Replacements in a minibinder against an Amycolatopsis taiwanensis DUF4189 protein

The target is a DUF4189 domain-containing protein from Amycolatopsis taiwanensis.

Target sequence: MAYSMSMDAVSASVRPRLESAEMAAINSCRSTGMNNPQYQGDCQGAVWVNNGYAAVAVHRQDNAVTAWGGGWGSSADRASQEAINRCENQGMGSCLIRENWEINPGPGAIGGSWGG

Starting 70-residue binder: MLSEAELRRAARRRRSEFRYTDREEAREVFRQLIALAFAVGTFPVLLNSFPNAGGGYEYVLIFERYRPNQ

Backbone model:
């Protein structure tokens, strides 16, 4: 999963290999930006997960995204709570879930954060 | 939700694209396409979400075959 603050765009890629999934998510985010004049080249890897949930939370001020955080977990609530916590730790104020997606549904969750 | 016929068509085509403005419908289709990718043995599923002109979000799903010998 990747995110761009300038576009408020979320991208996910599901692939057999983690390295391919990260690059595909970032590249898909960048491709969305090619047609968006507000895009500032800020696509970043957020989180990865195998058999779990991935989430992005944002703080908005005047409809602009001013902070974001990624989170992952074995449940939607755990992924959301981590994303909100990471977003709020940036000190801009209360964050809300932008997106929460189930990735490779199945037992157990393994994940990590790349950014946020 | 995709029908069985739509899923079979996606499995036969090189690339399929689906667009939604309803988040829950997009999430359901995402789950269906992930299951299809694992059943047919190897394909990336992409999901992009970005603001639309109506003040909500657009969801674009891409199912693309890049291992034609599977």
């Amino acid at each position: 999963m990747a995110y761009s603050m300038s576009m408020d765009a979320v991208s996910a890629s599901v692939r057999p290999r983690l390295e391919s999934a990260e690059m595909a998510a970032i590249n898909s985010c960048r491709s969305t930006g090619m047609n968006n004049p507000q895009y500032q080249g800020d696509c970043q890897g957020a989180v990865w997960v195998n058999n779990g949930y991935a989430a992005v939370a944002v703080h908005r001020q005047d409809n602009a995204v001013t902070a974001w955080g990624g989170g992952w977990g074995s449940s939607a609530d755990r992924a959301s709570q981590e994303a909100i916590n990471r977003c709020e730790n940036q000190g801009m104020g209360s964050c809300l879930i932008r997106e929460n997606w189930e990735i490779n549904p199945g037992p157990g969750a393994i994940g990590g954060s790349w950014g946020g | 939700m995709l029908s069985e016929a739509e899923l079979r068509r996606a499995a036969r085509r090189r690339r399929s694209e689906f667009r939604y403005t309803d988040r829950e419908e997009a999430r359901e289709v995402f789950r269906q396409l992930i299951a299809l990718a694992f059943a047919v043995g190897t394909f990336p599923v992409l999901l992009n979400s970005f603001p639309n002109a109506g003040g909500g979000y657009e969801y674009v799903l891409i199912f693309e075959r890049y291992r034609p010998n599977q």

Every structure and effect on binding described here comes from computation, not experiment.

The first variant combines P44Y, S49M and F50L and is predicted to perform far worse than the starting design. Originally, on the binder's second strand, Pro44 rests against target Arg15, Ser49 hydrogen-bonds to target Val10 and Arg98, and Phe50 contacts target Ala9 and Thr32. The variant has no reliable bound structure, so the cause is unresolved.

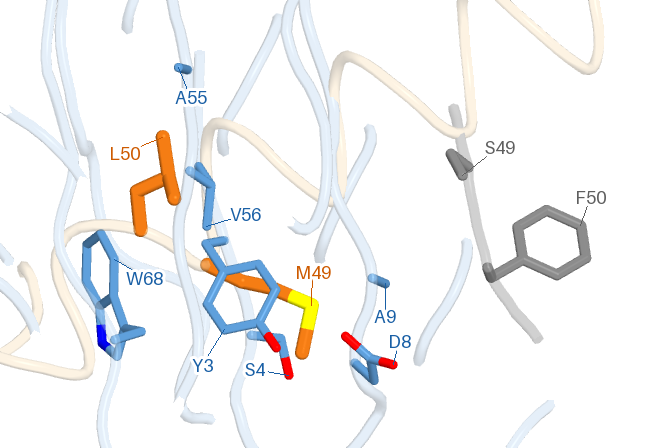
S49M and F50L overlaid on the earlier pose near target Asp8 and Ala9, with old side chains gray, new ones orange and target residues blue. Throughout, dashed lines are the polar contacts of just the one model drawn; the text follows the consensus of the predictions, so the two can differ.

P44Y alone is estimated to diminish binding greatly, and again no dependable complex emerges. Proline restricts the backbone, so its removal might unsettle the strand in this starting sequence, but no contacts are available to test that idea.

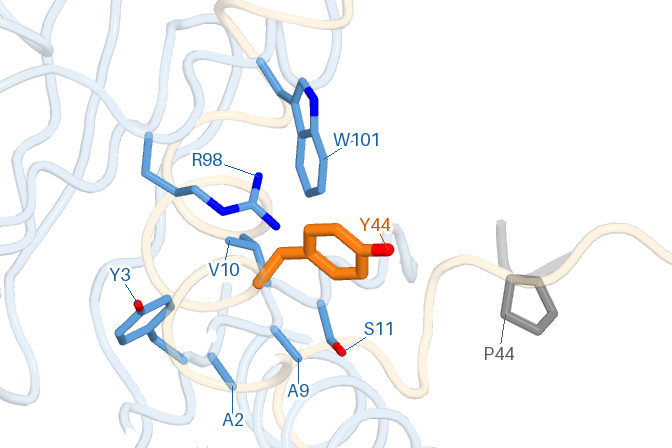
P44Y overlaid on the earlier pose, with target Val10, Ser11 and Trp101.

With F30I and P51I, predicted affinity falls far below that of the starting design. Phe30, on the binder's second helix, normally lies against target Val14, Trp101 and Ile103, while Pro51 meets target Asp8. Isoleucine may cover that hydrophobic patch poorly, although the placement is uncertain and neither replacement is isolated.

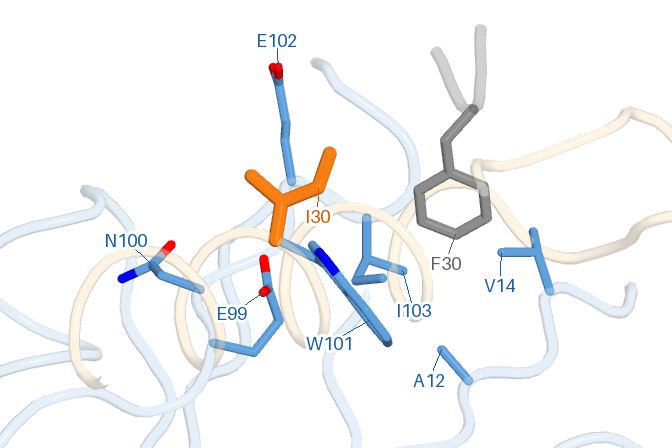
F30I overlaid on the earlier pose, with target Val14, Trp101 and Ile103.

The variant carrying N48I and S49N is expected to associate less readily than the starting design. Binder Asn49 preserves the serine's contacts, whereas Ile48 touches target Ser28 but cannot reproduce the asparagine's hydrogen bonds to Ser11 and Ser28. Their loss is a plausible cause.

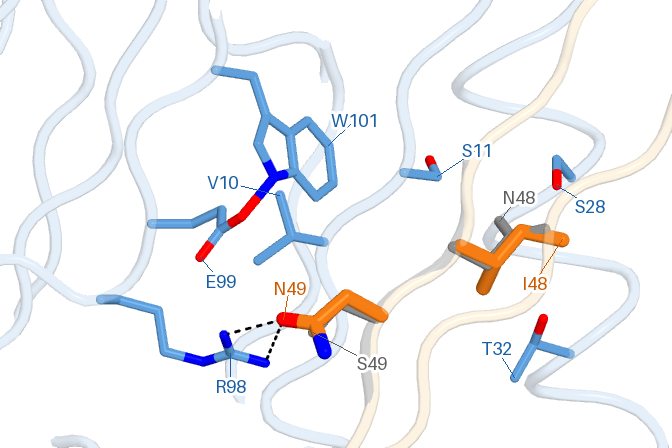
N48I and S49N, with target Ser11, Ser28 and Arg98.

L47K, S49M and Y66F together compare unfavorably with the starting design in the prediction. Binder Lys47 keeps the leucine's backbone pairing with target Ala12 but brings a charge against Trp101. Met49 gives up the hydrogen bonds to target Arg98, and Phe66, in a binder loop, sits closer against target Arg15. Either the added charge or the lost bonds could be responsible.

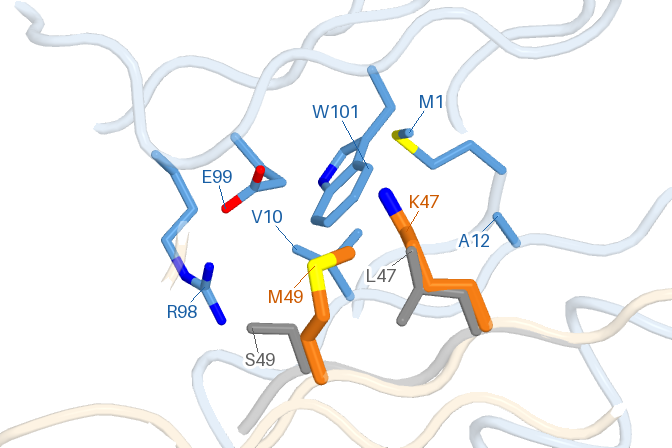
L47K and S49M, with target Ala12, Arg98 and Trp101.

Following L46D, the binder is predicted to bind more strongly. Leu46, on the second strand, lies against target Ser13 and Ala24; aspartate instead hydrogen-bonds to Ser13 and forms a salt bridge with Arg15. A small polar side chain apparently suits these neighbors, and this variant becomes the best design so far.

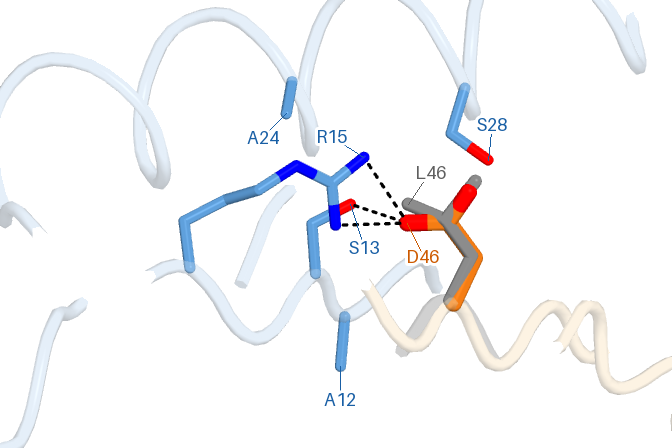
L46D, with target Ser13, Arg15 and Ala24.

Adding E28A, F43H and I62V gives better computed performance than the best design so far, and all three are carried forward. Binder positions 28 and 62 have no stable target contact before or after, and His43 only grazes target Pro16. The Asp46 salt bridge and some packing against target Trp101 disappear, so the contacts do not explain the gain.

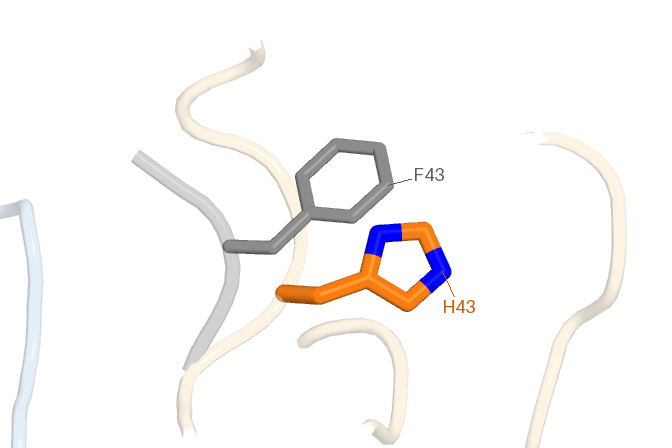
F43H, with no target residue near enough to be drawn.

The combination of P44I, L47F and N48L is estimated to weaken binding sharply. Binder Ile44 still meets target Arg15, and the larger Phe47 reaches Glu99 as well as Trp101. Leu48 forfeits the hydrogen bonds that asparagine now makes to target Ser11, Ser28 and Thr32. Binder Phe30 also loses target Ile103, suggesting that crowding may add to the loss of polar contacts.

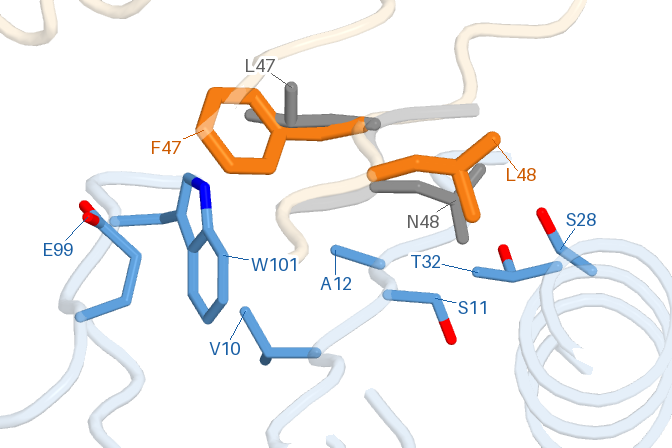
L47F and N48L, with target Ser11, Ser28, Glu99 and Trp101.

Predicted affinity declines with V45A, D46H and S49D. Binder Ala45 retains the backbone bond to target Val14, and His46 still hydrogen-bonds to Ser13. Asp49 forms a salt bridge with target Arg98 but lies near the like-charged Glu99 and no longer packs against Trp101. Repulsion may contribute, as may binder Phe30 parting from target Val14 and Ile103.

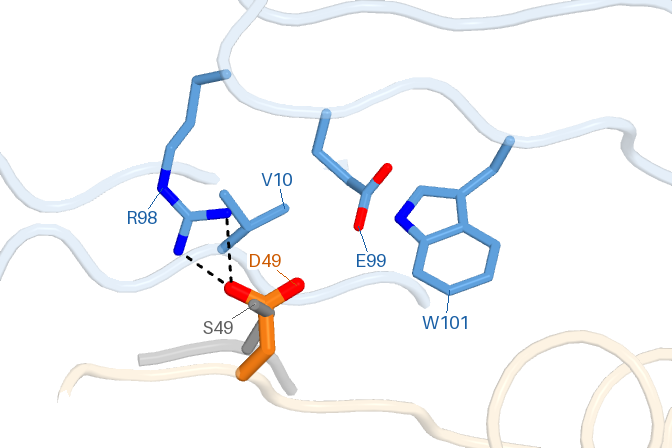
S49D, with target Arg98, Glu99 and Trp101.

The N48D variant is expected to associate about as readily as the best design so far, and it is not adopted. Aspartate, similar in shape to asparagine, keeps the hydrogen bonds to target Ser11 and Ser28, though not Thr32. Polar pairing with those serines seems to matter more than charge.

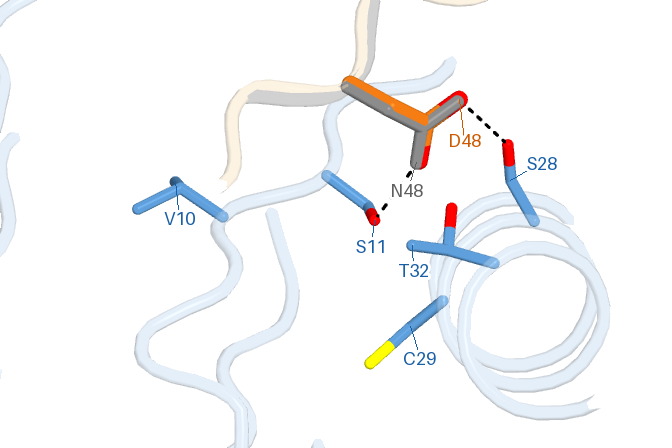
N48D, with target Ser11, Ser28 and Thr32.

For F50Q, Y57S and Y66F, the modelled result is worse than the best design so far. Binder Gln50 preserves contact with target Ala9 and Thr32. On the third strand, Ser57 trades the tyrosine's hydrogen bonds to target Asp8 and Arg60 for a bond to Arg98. Binder Tyr66 had covered target Arg15, Pro16 and Arg17, bonding to the Arg17 backbone, whereas Phe66 only brushes Arg15. Either tyrosine could account for the decline.

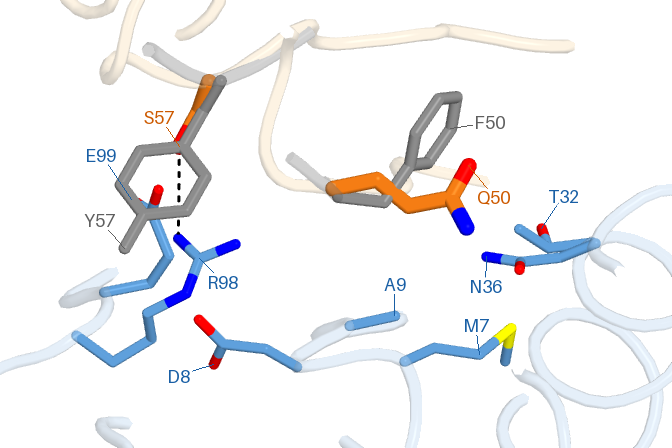
F50Q and Y57S, with target Asp8, Ala9, Thr32 and Arg98.

Following D46G, predicted binding is weaker. Glycine loses the hydrogen bond to target Ser13 and scarcely reaches Ala12. This supports a role for the aspartate side chain, although glycine's flexibility may also loosen the binder strand.

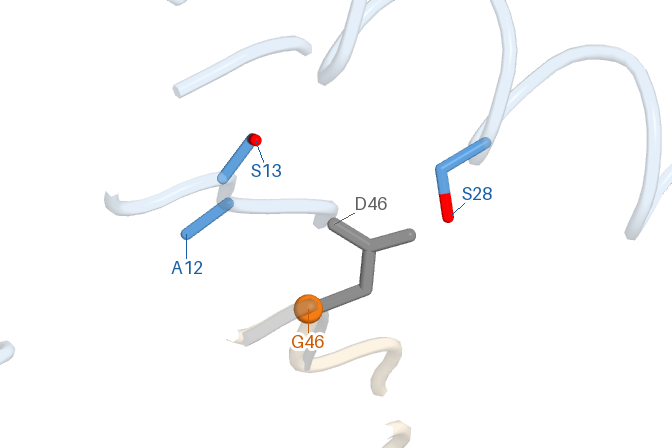
D46G, with target Ala12 and Ser13.

A variant with A10V, V29A and L47V is predicted to perform worse than the best design so far. Binder helix positions 10 and 29 remain without lasting target contacts. Val47 still pairs with target Ala12 and touches Trp101, and the Asp46 salt bridge returns. The contacts offer no clear explanation.

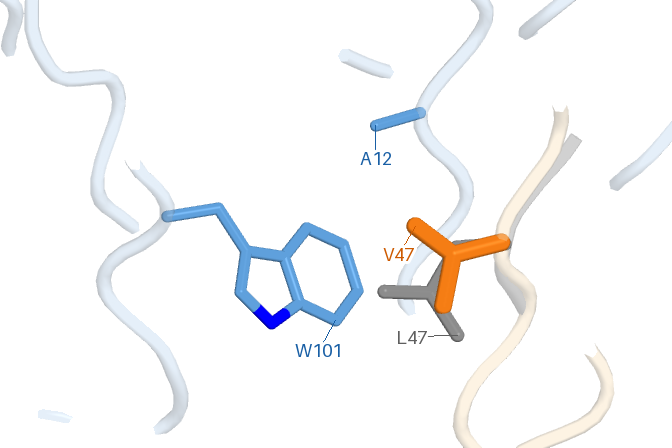
L47V, with target Ala12 and Trp101.

V45N, L47Q and S49D are estimated to reduce binding severely. The original binder residues pair through their backbones with target Val14, Ala12 and Val10, respectively. Making this face of the strand more polar may disrupt that arrangement, but the variant cannot be placed with confidence.

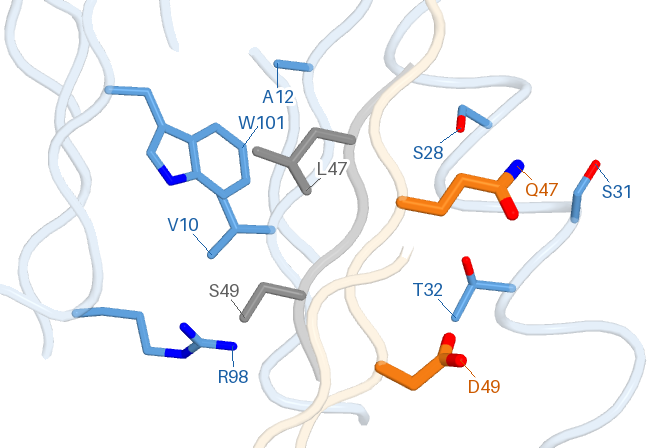
L47Q and S49D overlaid on the earlier pose, with target Val10, Ala12 and Trp101.

With P44Y and R67K, predicted affinity improves on the best design so far, and both are kept. Binder Tyr44 packs against target Arg15, as proline did, and position 67 stays without a steady contact. Binder Gly41 and Gln70 gain backbone hydrogen bonds with target Arg17, and Tyr66 reaches Glu19. Closer engagement of this target loop may explain the gain. Because P44Y alone fared much worse in the starting design, its effect appears to depend on the surrounding sequence.

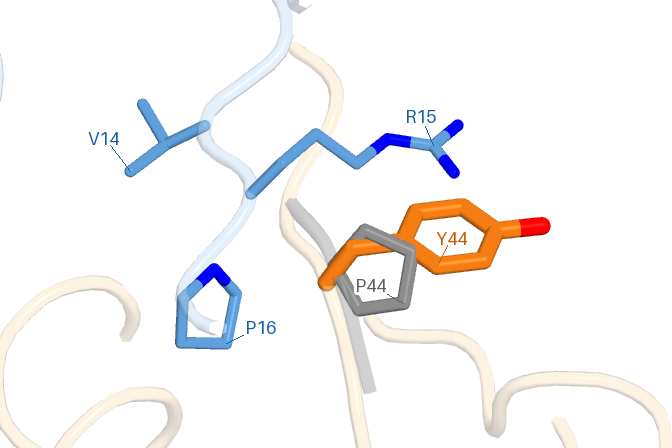
P44Y, with target Val14, Arg15 and Pro16.

The variant with L47S and Y66D is expected to associate far less readily than the best design so far. Binder Ser47 retains its backbone pairing but loses target Trp101. Asp66 exchanges broad packing on target Arg15, Pro16, Arg17 and Glu19 for a salt bridge with Arg15. The charge pair seemingly cannot offset the lost packing, which extends to binder Phe30.

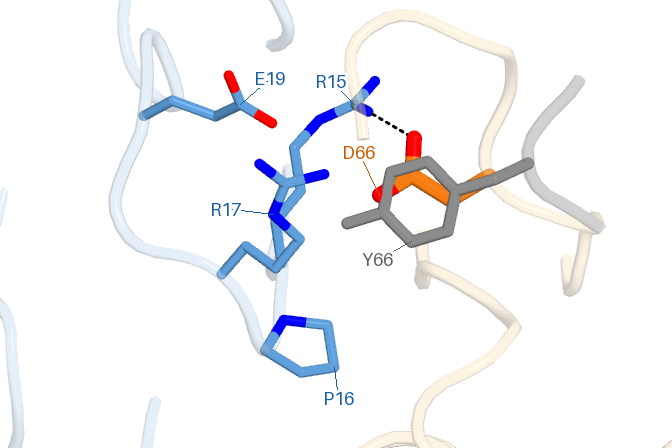
Y66D, with target Arg15, Pro16, Arg17 and Glu19.

I34A, L47A and P51A together give a poorer prediction than the best design so far. Binder Ala34 still touches target Val14, but Ala47 no longer reaches Trp101 and Ala51 makes only faint contact with Met7 and Asp8. The shorter side chains probably leave the interface less well filled.

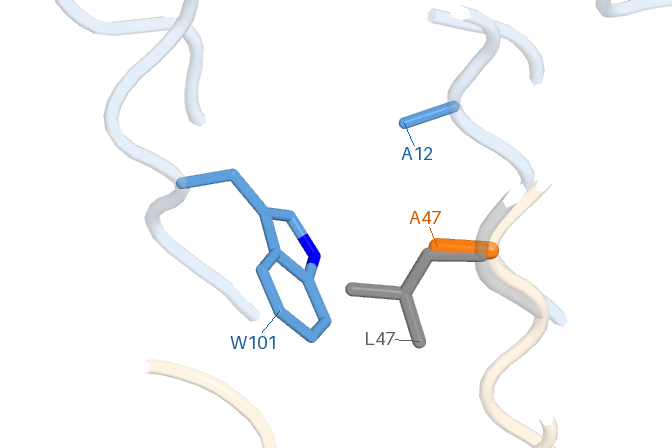
L47A, with target Ala12 and Trp101.

Following L47F and Y59V, the binder is predicted to bind much more weakly. On its third strand, Val59 loses the tyrosine's hydrogen bond to target Glu99 and its packing against Trp101. Phe47 contacts both, but binder Phe30 loses target Ile103 and Ser49 loses Trp101. These last losses also accompanied the earlier Phe47 variant, suggesting that the ring displaces its neighbors.

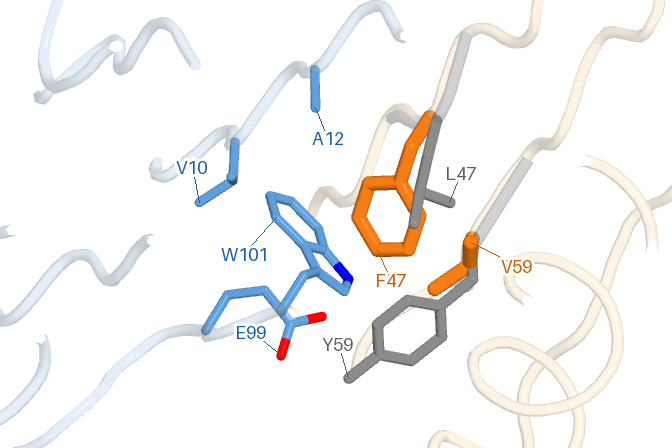
L47F and Y59V, with target Glu99 and Trp101.

The best design overall carries E28A, F43H, P44Y, L46D, I62V and R67K. It is predicted to bind far better than the starting design, with a confidently modelled interface.

Final sequence: MLSEAELRRAARRRRSEFRYTDREEARAVFRQLIALAFAVGTHYVDLNSFPNAGGGYEYVLVFERYKPNQ

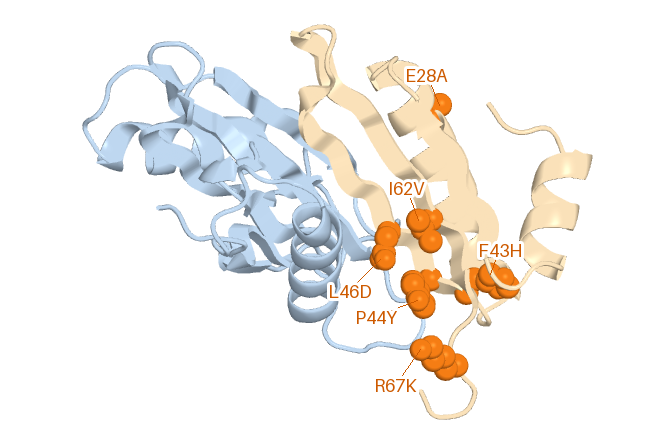
The final complex, with the target pale blue, the binder pale orange and side chains that differ from the start as orange spheres.

The predictions favor a binder strand whose positions 45, 47 and 49 pair with the backbone of target Val14, Ala12 and Val10. Around target Trp101 and Val14, they favor hydrophobic packing from binder Phe30, Ile34 and Leu47, supported by Tyr59. Every variant replacing Leu47 fares worse, though each carries other changes. On the strand's other face, small polar side chains are preferred: aspartate at 46 for target Ser13, and asparagine or aspartate at 48 for Ser11 and Ser28. Binder Ser49 and Tyr57 engage target Arg98, while Tyr66 covers the loop from target Arg15 to Glu19, alongside a context-dependent Tyr44.

The predictions argue against leucine or glycine at binder position 46. More tentatively, since the evidence comes from combined replacements, they disfavor hydrophobic residues at 48, a much smaller, bulkier or polar residue at 47, negative charge at 49 beside target Glu99, and removal of the tyrosines at 57, 59 and 66.